Client: Which surface of the target does this binder cover?

Consultant: It lies along an exposed strand and the neighbouring sheet and loops of a Fusobacterium protein annotated as Cyanophage baseplate Pam3 plug gp18 domain-containing protein, possibly just one domain of it. Every structure and binding outcome here is a computer prediction, judged by how a model scores the interface, and none is measured.

Client: The target sequence is: MKITILKDSIPYSTDITIKDKTYQFEFIFNSYDRRVYINLYDIDGGLIYANEPIMFGIPLWFNKVVDEKANFNHNFPEVYIIPNTIDRTIKKITFDNINEVELIVED

The starting design, a 78-residue minibinder, is: MTIEVKEREFDRQGDDDGEEYYLVTVDIRDDDGNEYPVSVLVTDDDFDKDTVTFSNTVIDRNGRPFTLTVQVDVSLLR

Structure prediction before any mutation:
Amino acid sequence: MKITILKDSIPYSTDITIKDKTYQFEFIFNSYDRRVYINLYDIDGGLIYANEPIMFGIPLWFNKVVDEKANFNHNFPEVYIIPNTIDRTIKKITFDNINEVELIVED
Amino acid sequence: MTIEVKEREFDRQGDDDGEEYYLVTVDIRDDDGNEYPVSVLVTDDDFDKDTVTFSNTVIDRNGRPFTLTVQVDVSLLR
Repeated sequence: MKITILKDSIPYSTDITIKDKTYQFEFIFNSYDRRVYINLYDIDGGLIYANEPIMFGIPLWFNKVVDEKANFNHNFPEVYIIPNTIDRTIKKITFDNINEVELIVED
Repeated sequence: MTIEVKEREFDRQGDDDGEEYYLVTVDIRDDDGNEYPVSVLVTDDDFDKDTVTFSNTVIDRNGRPFTLTVQVDVSLLR
């Protein structure tokens, strides 16, 4: 599974269903550092995690998605979501190249 | 908004095209007493400052937008 980011729509929210649970991903632009960030909400609009940067190869909210015993936290999408670039030479993800980025979902 | 950084360890760190970064998760509390995990991105340039600040707009549990502004004392991140 891959999550596509719509550069021209940022800032925007979209509903994403993962393992039969629906979450809201809100993509926002921070003009200070020119990075794209994600706010994560549950289906009821409850904030789960704020201001996670989209960074190459860094799993989203990884320190919260699994516990110390490597069990998934049921409050988060129970998958690994890893930002990857279509152009393998792009390592720093910014708004300028966010159209080259896909979020790779791995179970 | 109250920021509490309990440890000097960074949750995630690395190199972003030649710029070292430290990605710290902090728990914040809103005016209604709700707690949220938030990421703060810190770079080497930020360590030359007394504080690092980020600001974002989020939606609270009642569907109302608010501006999340987080200021972290850099000495707490060392």

How do they meet?

Consultant: The binder's fourth strand pairs with the target backbone at Ala50. Binder side chains cover the target's Leu47, Tyr49, Pro53 and Met55, with salt bridges to its Arg35, Glu52 and Lys64. Each mutant is compared with the working design, the best so far.

Client: What does R12L do?

Consultant: The binder's Arg12, on its second strand, hydrogen-bonds to target Tyr49 and forms a salt bridge with Glu52. Predicted binding is greatly reduced, and the model cannot place the mutant reliably. Leucine can make neither polar link, which probably explains the loss.

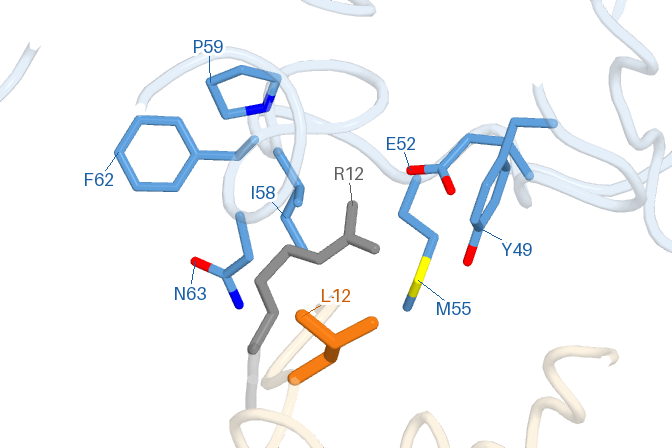
R12L near target Tyr49 and Glu52, with the old side chain gray, the new one orange and target residues blue. These views use one predicted model apiece and draw its polar contacts as dashes; only those that persist from model to model count as bonds in the text.

Client: And Y21F/L23M/L41V?

Consultant: Binder Tyr21 and Leu23, on the third strand, rest against target Met55 and Pro53 respectively; binder Leu41, on the fourth, lies against target Arg35 and Met55. Predicted binding is essentially unchanged, so the working design stays. Phe21 adds target Ile58, Met23 adds Met55, and Val41 meets target Tyr37, Pro53 and Met55. This largely nonpolar patch seems to tolerate some exchange of greasy side chains.

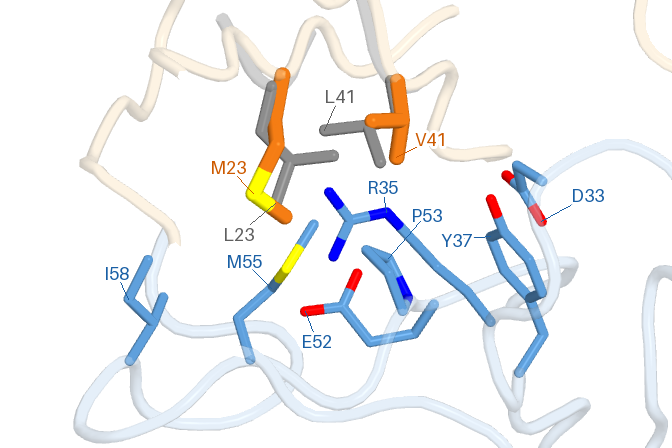
L41V and L23M beside target Arg35, Tyr37, Pro53 and Met55.

Client: How about E19L/Y36A/V58A?

Consultant: Binder Glu19 only grazes target Lys92, while binder Tyr36 and Val58, on adjacent strands, both cover target Leu47. The mutant is less likely to bind, by the model, and has no dependable pose. The alanines may leave that leucine exposed, though the three swaps cannot be separated.

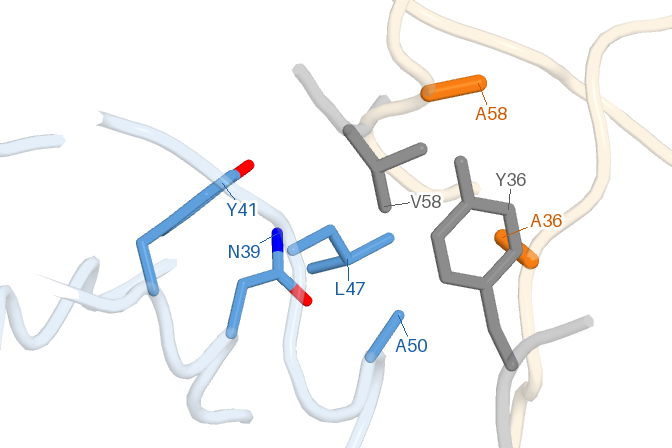
V58A and Y36A around target Leu47, Tyr41 and Ala50.

Client: What happens with L41E?

Consultant: It replaces the binder leucine lying against target Arg35 and Met55. The modelled interaction gets much weaker, with no trustworthy placement. Glutamate might seem a good partner for arginine, but burying a carboxylate beside methionine probably costs more than any pairing returns.

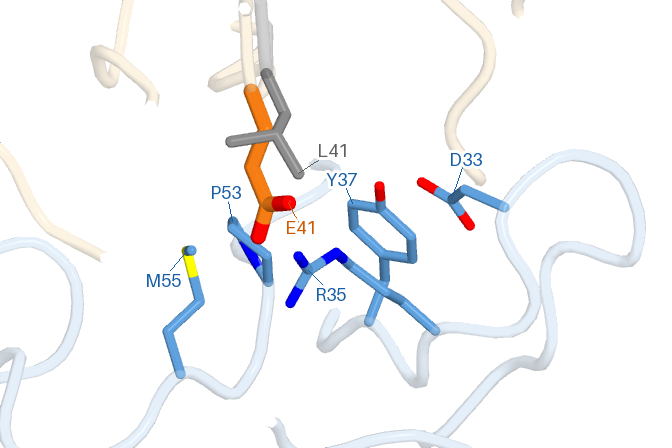
L41E laid onto the earlier design's pose, near target Arg35, Pro53 and Met55.

Client: And V38F/L41M/V58N?

Consultant: Binder Val38 touches target Ala50, Leu41 touches Arg35 and Met55, and Val58 touches Leu47. This mutant is inferior by the score. Binder Phe38 adds target Asn51, Met41 adds Pro53, and Asn58 trades Leu47 for a hydrogen bond to target Asn39. The pose shifts, breaking the salt bridges to target Glu52 and Lys64, which may outweigh the gains.

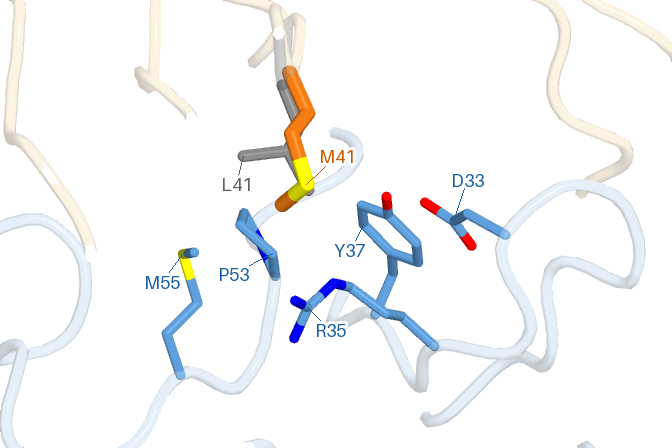
L41M among target Arg35, Tyr37, Pro53 and Met55.

Client: What about N56I?

Consultant: Binder Asn56, on the fifth strand, touches target Ile28 and hydrogen-bonds to Asn51. Predicted binding is improved, and this becomes the working design. Ile56 simply rests against target Asn51, which binder Phe54 no longer touches, and binder Glu19 gains a salt bridge to target Arg35. Isoleucine favors strands and is easier to bury than an amide, either of which could repay the lost hydrogen bond.

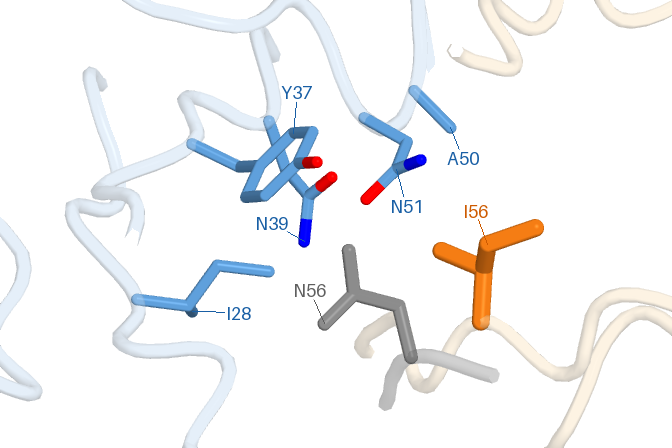
N56I near target Ile28, Asn39 and Asn51.

Client: With that in place, what does E9L/D16L/V38K do?

Consultant: The binder's loop residue Glu9 bonds to target Asn63 and Lys64. Binder Asp16 pairs with target Arg35 and touches Met55 and Lys92, while Val38 sits on target Ala50. The mutant is expected to be a far weaker binder, and its position is uncertain. Removing acids that face basic residues and adding a charge over alanine could each contribute.

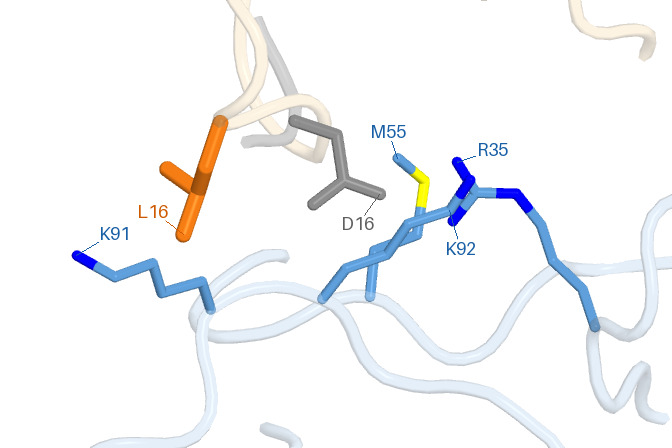
D16L laid onto the earlier design's pose, near target Arg35, Met55 and Lys92.

Client: And L41F?

Consultant: Binder Leu41 still lies against target Arg35 and Met55. With phenylalanine, predicted binding is reduced. The ring keeps both neighbours, but binder Glu19 loses its salt bridge to Arg35, so the extra bulk may disturb that arginine.

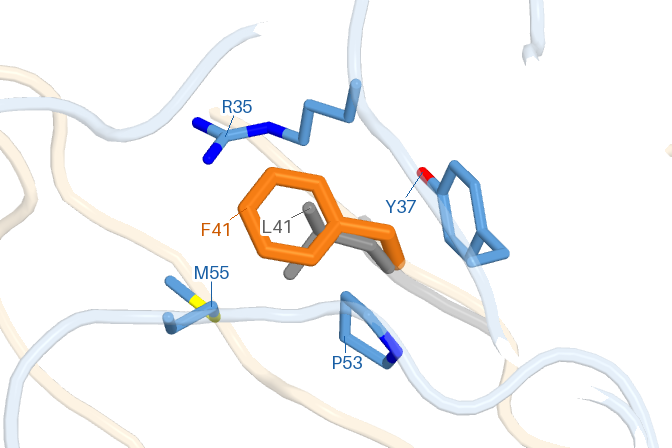
L41F beside target Arg35, Tyr37, Pro53 and Met55.

Client: How does Y36F/P37A/T57P fare?

Consultant: Binder Tyr36 covers target Leu47. Binder Pro37 touches target Ile48, Tyr49 and Lys64 and pairs with the Ala50 backbone, while Thr57 bonds through its backbone to target Asn39. The modelled interaction gets much stronger, making this the working design.

Binder Phe36 now covers target Leu47 and Ile48, and Ala37 pairs with the backbones of both Ile48 and Ala50. Binder Pro57 keeps the Asn39 bond and adds target Ile28; elsewhere, binder Lys49 bonds to target Tyr32. Proline has no backbone NH, so replacing it at 37 plausibly extends the strand pairing, but no swap is isolated here.

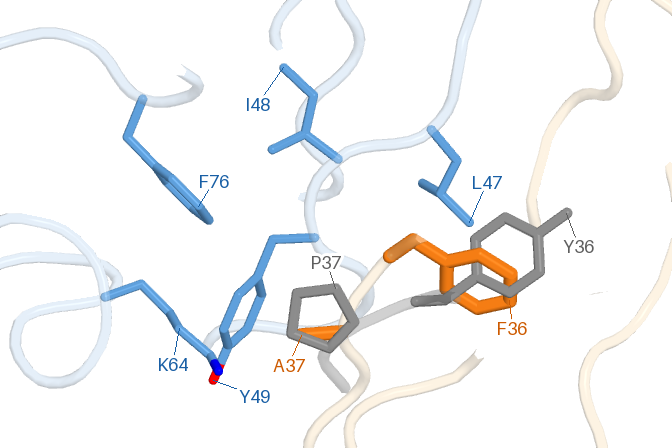
P37A and Y36F along target Leu47, Ile48 and Tyr49.

Client: What does D16P do to that design?

Consultant: It removes the binder aspartate that pairs with target Arg35 and touches Met55 and Lys92. The mutant is less likely to bind, by the model. Pro16 only brushes target Lys91, and binder Arg12 loses its bridge to target Glu52. Proline probably gives up useful contacts while straining the strand.

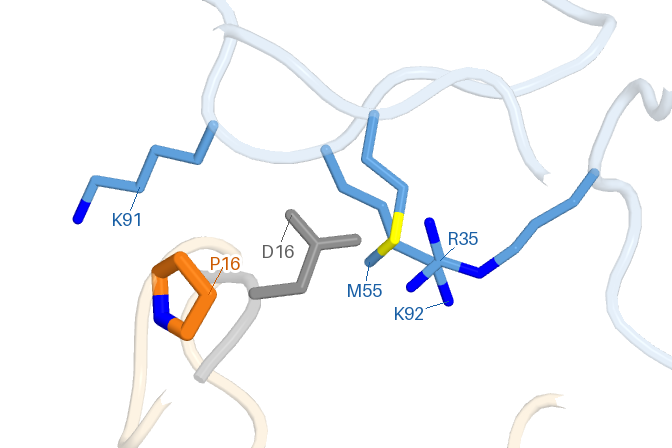
D16P near target Arg35, Met55, Lys91 and Lys92.

Client: And D17E?

Consultant: Binder Asp17 sits in a loop against target Lys91. Predicted binding is reduced. Glu17 makes no lasting target contact, and the bond from binder Lys49 to target Tyr32 disappears. The charge is the same, so fit within the loop may be what matters.

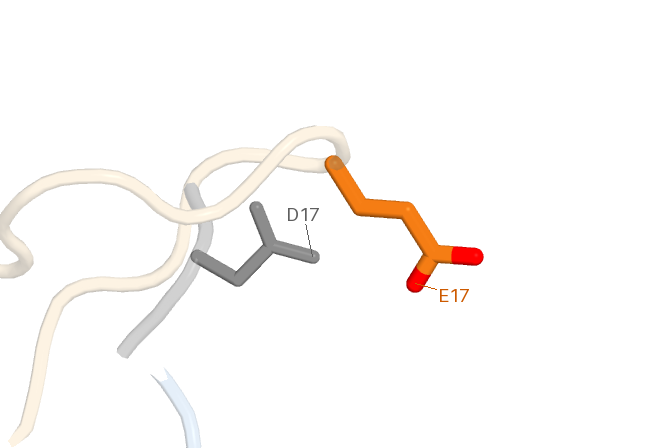
D17E, with the old binder laid onto the new pose and no target residue close enough to draw.

Client: What about D17S?

Consultant: The same binder aspartate beside target Lys91 becomes smaller and neutral. This mutant is inferior by the score. Ser17 touches target Lys92 instead, while binder Asp16 leaves target Met55 and Arg12 loses Glu52. A small change in this loop seems to unsettle nearby contacts.

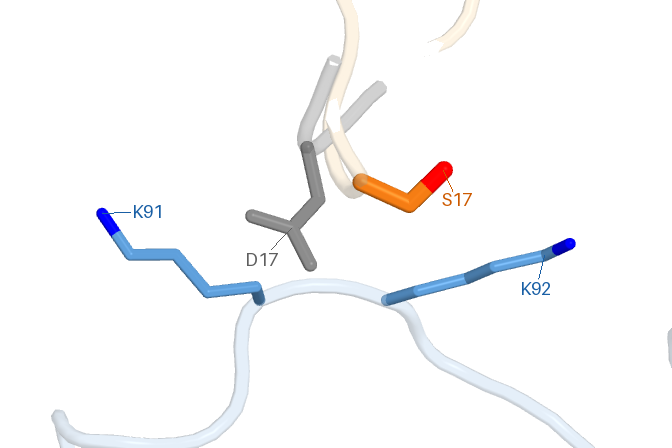
D17S beside target Lys91 and Lys92.

Client: And R61K?

Consultant: Binder Arg61, in a loop, rests on target Gly46. Predicted binding is about the same, and the working design is kept. Lysine makes the same contact, so arginine's particular head group appears unnecessary.

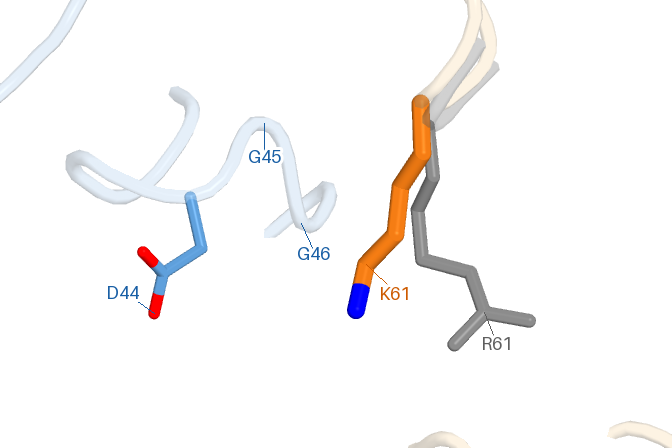
R61K next to target Asp44, Gly45 and Gly46.

Client: What happens with S39W?

Consultant: Binder Ser39 sits in the paired strand, hydrogen-bonding to target Tyr49 and the backbone at Ala50, and also to Asn51. The mutant is expected to be a much weaker binder, and the model finds no convincing arrangement. Tryptophan lacks the hydroxyl and is probably too large to let the strands meet.

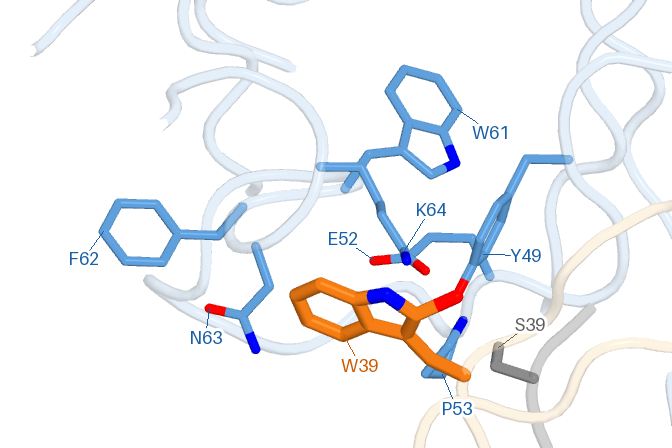
S39W among target Tyr49, Glu52, Pro53 and Asn63.

Client: And L41A?

Consultant: In the working design, binder Leu41 leans on target Arg35. The modelled interaction gets far weaker. Ala41 scarcely reaches target Tyr37, and the bond to target Tyr32 is lost. A methyl group likely leaves a gap here; with the glutamate and phenylalanine results, that suggests a need for moderate nonpolar bulk.

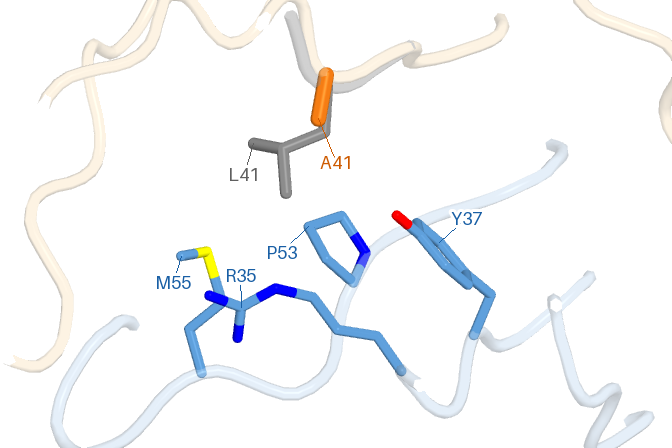
L41A near target Arg35, Tyr37, Pro53 and Met55.

Client: How about D11F/D16Y/D17L?

Consultant: Binder Asp11 touches target Asn63, Asp16 engages Arg35, Met55 and Lys92, and Asp17 touches Lys91. Predicted binding is effectively unchanged, so the swaps are not adopted. Binder Phe11 has no persistent partner, Leu17 keeps target Lys91, and Tyr16 lies against target Phe56 and Lys91, bonding to the latter's backbone. The tyrosine's contacts may offset the lost salt bridge.

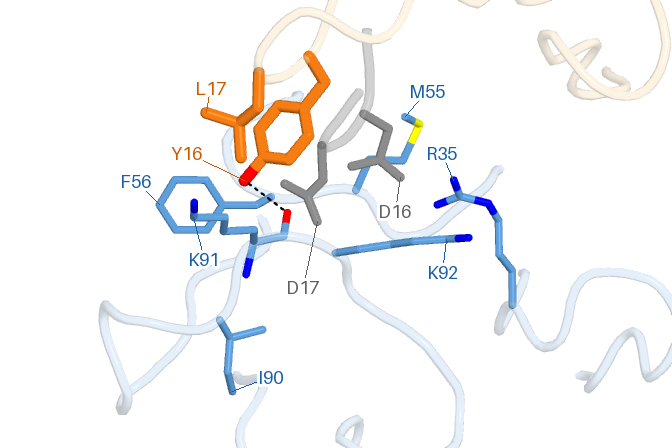
D16Y and D17L near target Arg35, Phe56, Lys91 and Lys92.

Client: And F36Y/L41F/I56L?

Consultant: Binder Phe36 covers target Leu47 and Ile48, Leu41 meets Arg35, and Ile56 meets Asn51. The mutant is less likely to bind, by the model. Binder Tyr36 and Leu56 keep those partners, and Phe41 spreads onto target Tyr37, Pro53 and Met55. However, binder Arg12 and Asp16 lose their salt bridges. Crowding at 41 would fit the earlier L41F result, though the other swaps may contribute.

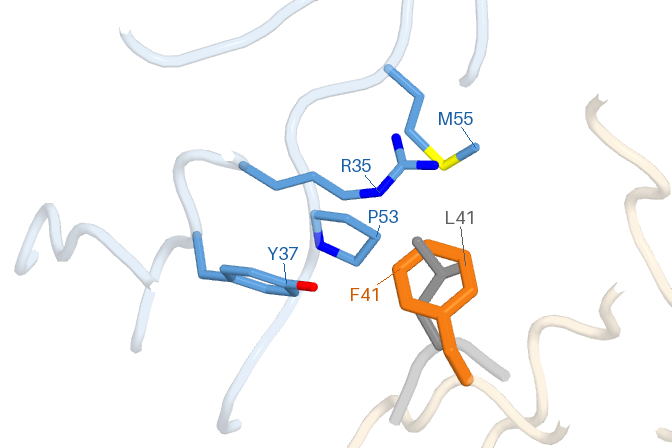
L41F against target Arg35, Tyr37, Pro53 and Met55.

Client: What does D16G/D17L/R61N do?

Consultant: Binder Asp16 engages target Arg35, Met55 and Lys92, Asp17 touches Lys91, and Arg61 rests on Gly46. Predicted binding is reduced. Binder Gly16 holds no regular contact, Leu17 keeps target Lys91, and Asn61 just skims target Gly45 and Gly46. Binder Glu19 also loses target Arg35. Unlike tyrosine, glycine offers nothing in place of aspartate, which may account for part of the drop.

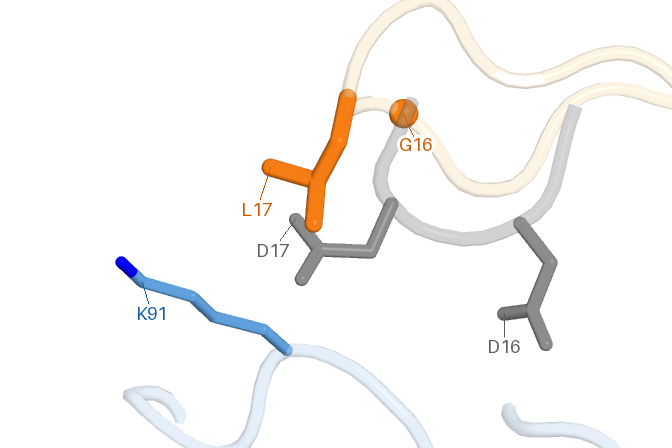
D16G and D17L near target Lys91, with the old binder laid onto the new pose.

Client: Which design comes out best overall?

Consultant: The one carrying Y36F/P37A/N56I/T57P. It is expected to be a far stronger binder than the start, and its interface is modelled with confidence.

Its sequence is: MTIEVKEREFDRQGDDDGEEYYLVTVDIRDDDGNEFAVSVLVTDDDFDKDTVTFSIPVIDRNGRPFTLTVQVDVSLLR

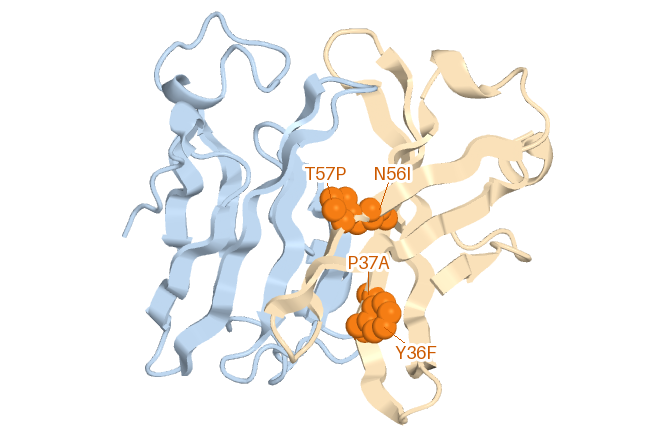
The whole final complex, with the target pale blue, the binder pale orange and side chains that differ from the start as orange spheres.

Client: So what does this target want from a binder?

Consultant: The predictions favor a strand that pairs with the target backbone at Ile48 and Ala50, with a free backbone NH at binder position 37 and a small hydroxyl side chain at 39, beside target Tyr49. They favor nonpolar cover around it: an aromatic at binder 36 over target Leu47 and Ile48, isoleucine at 56 against Asn51, proline at 57 against Ile28, and a leucine-sized residue at 41 by Arg35. The evidence for 36, 37 and 57 comes from their combination.

Toward the edges, the model favors binder Arg12 opposite target Glu52 and acids near target Arg35, Lys91 and Lys92, although a combination with tyrosine at binder 16 and leucine at 17 does about as well. Binder 61 takes arginine or lysine. By these predictions, the swaps to avoid are leucine at binder 12, a bulky ring at 39, and an acidic, tiny or aromatic residue at 41, along with proline at 16 and glutamate or serine at 17.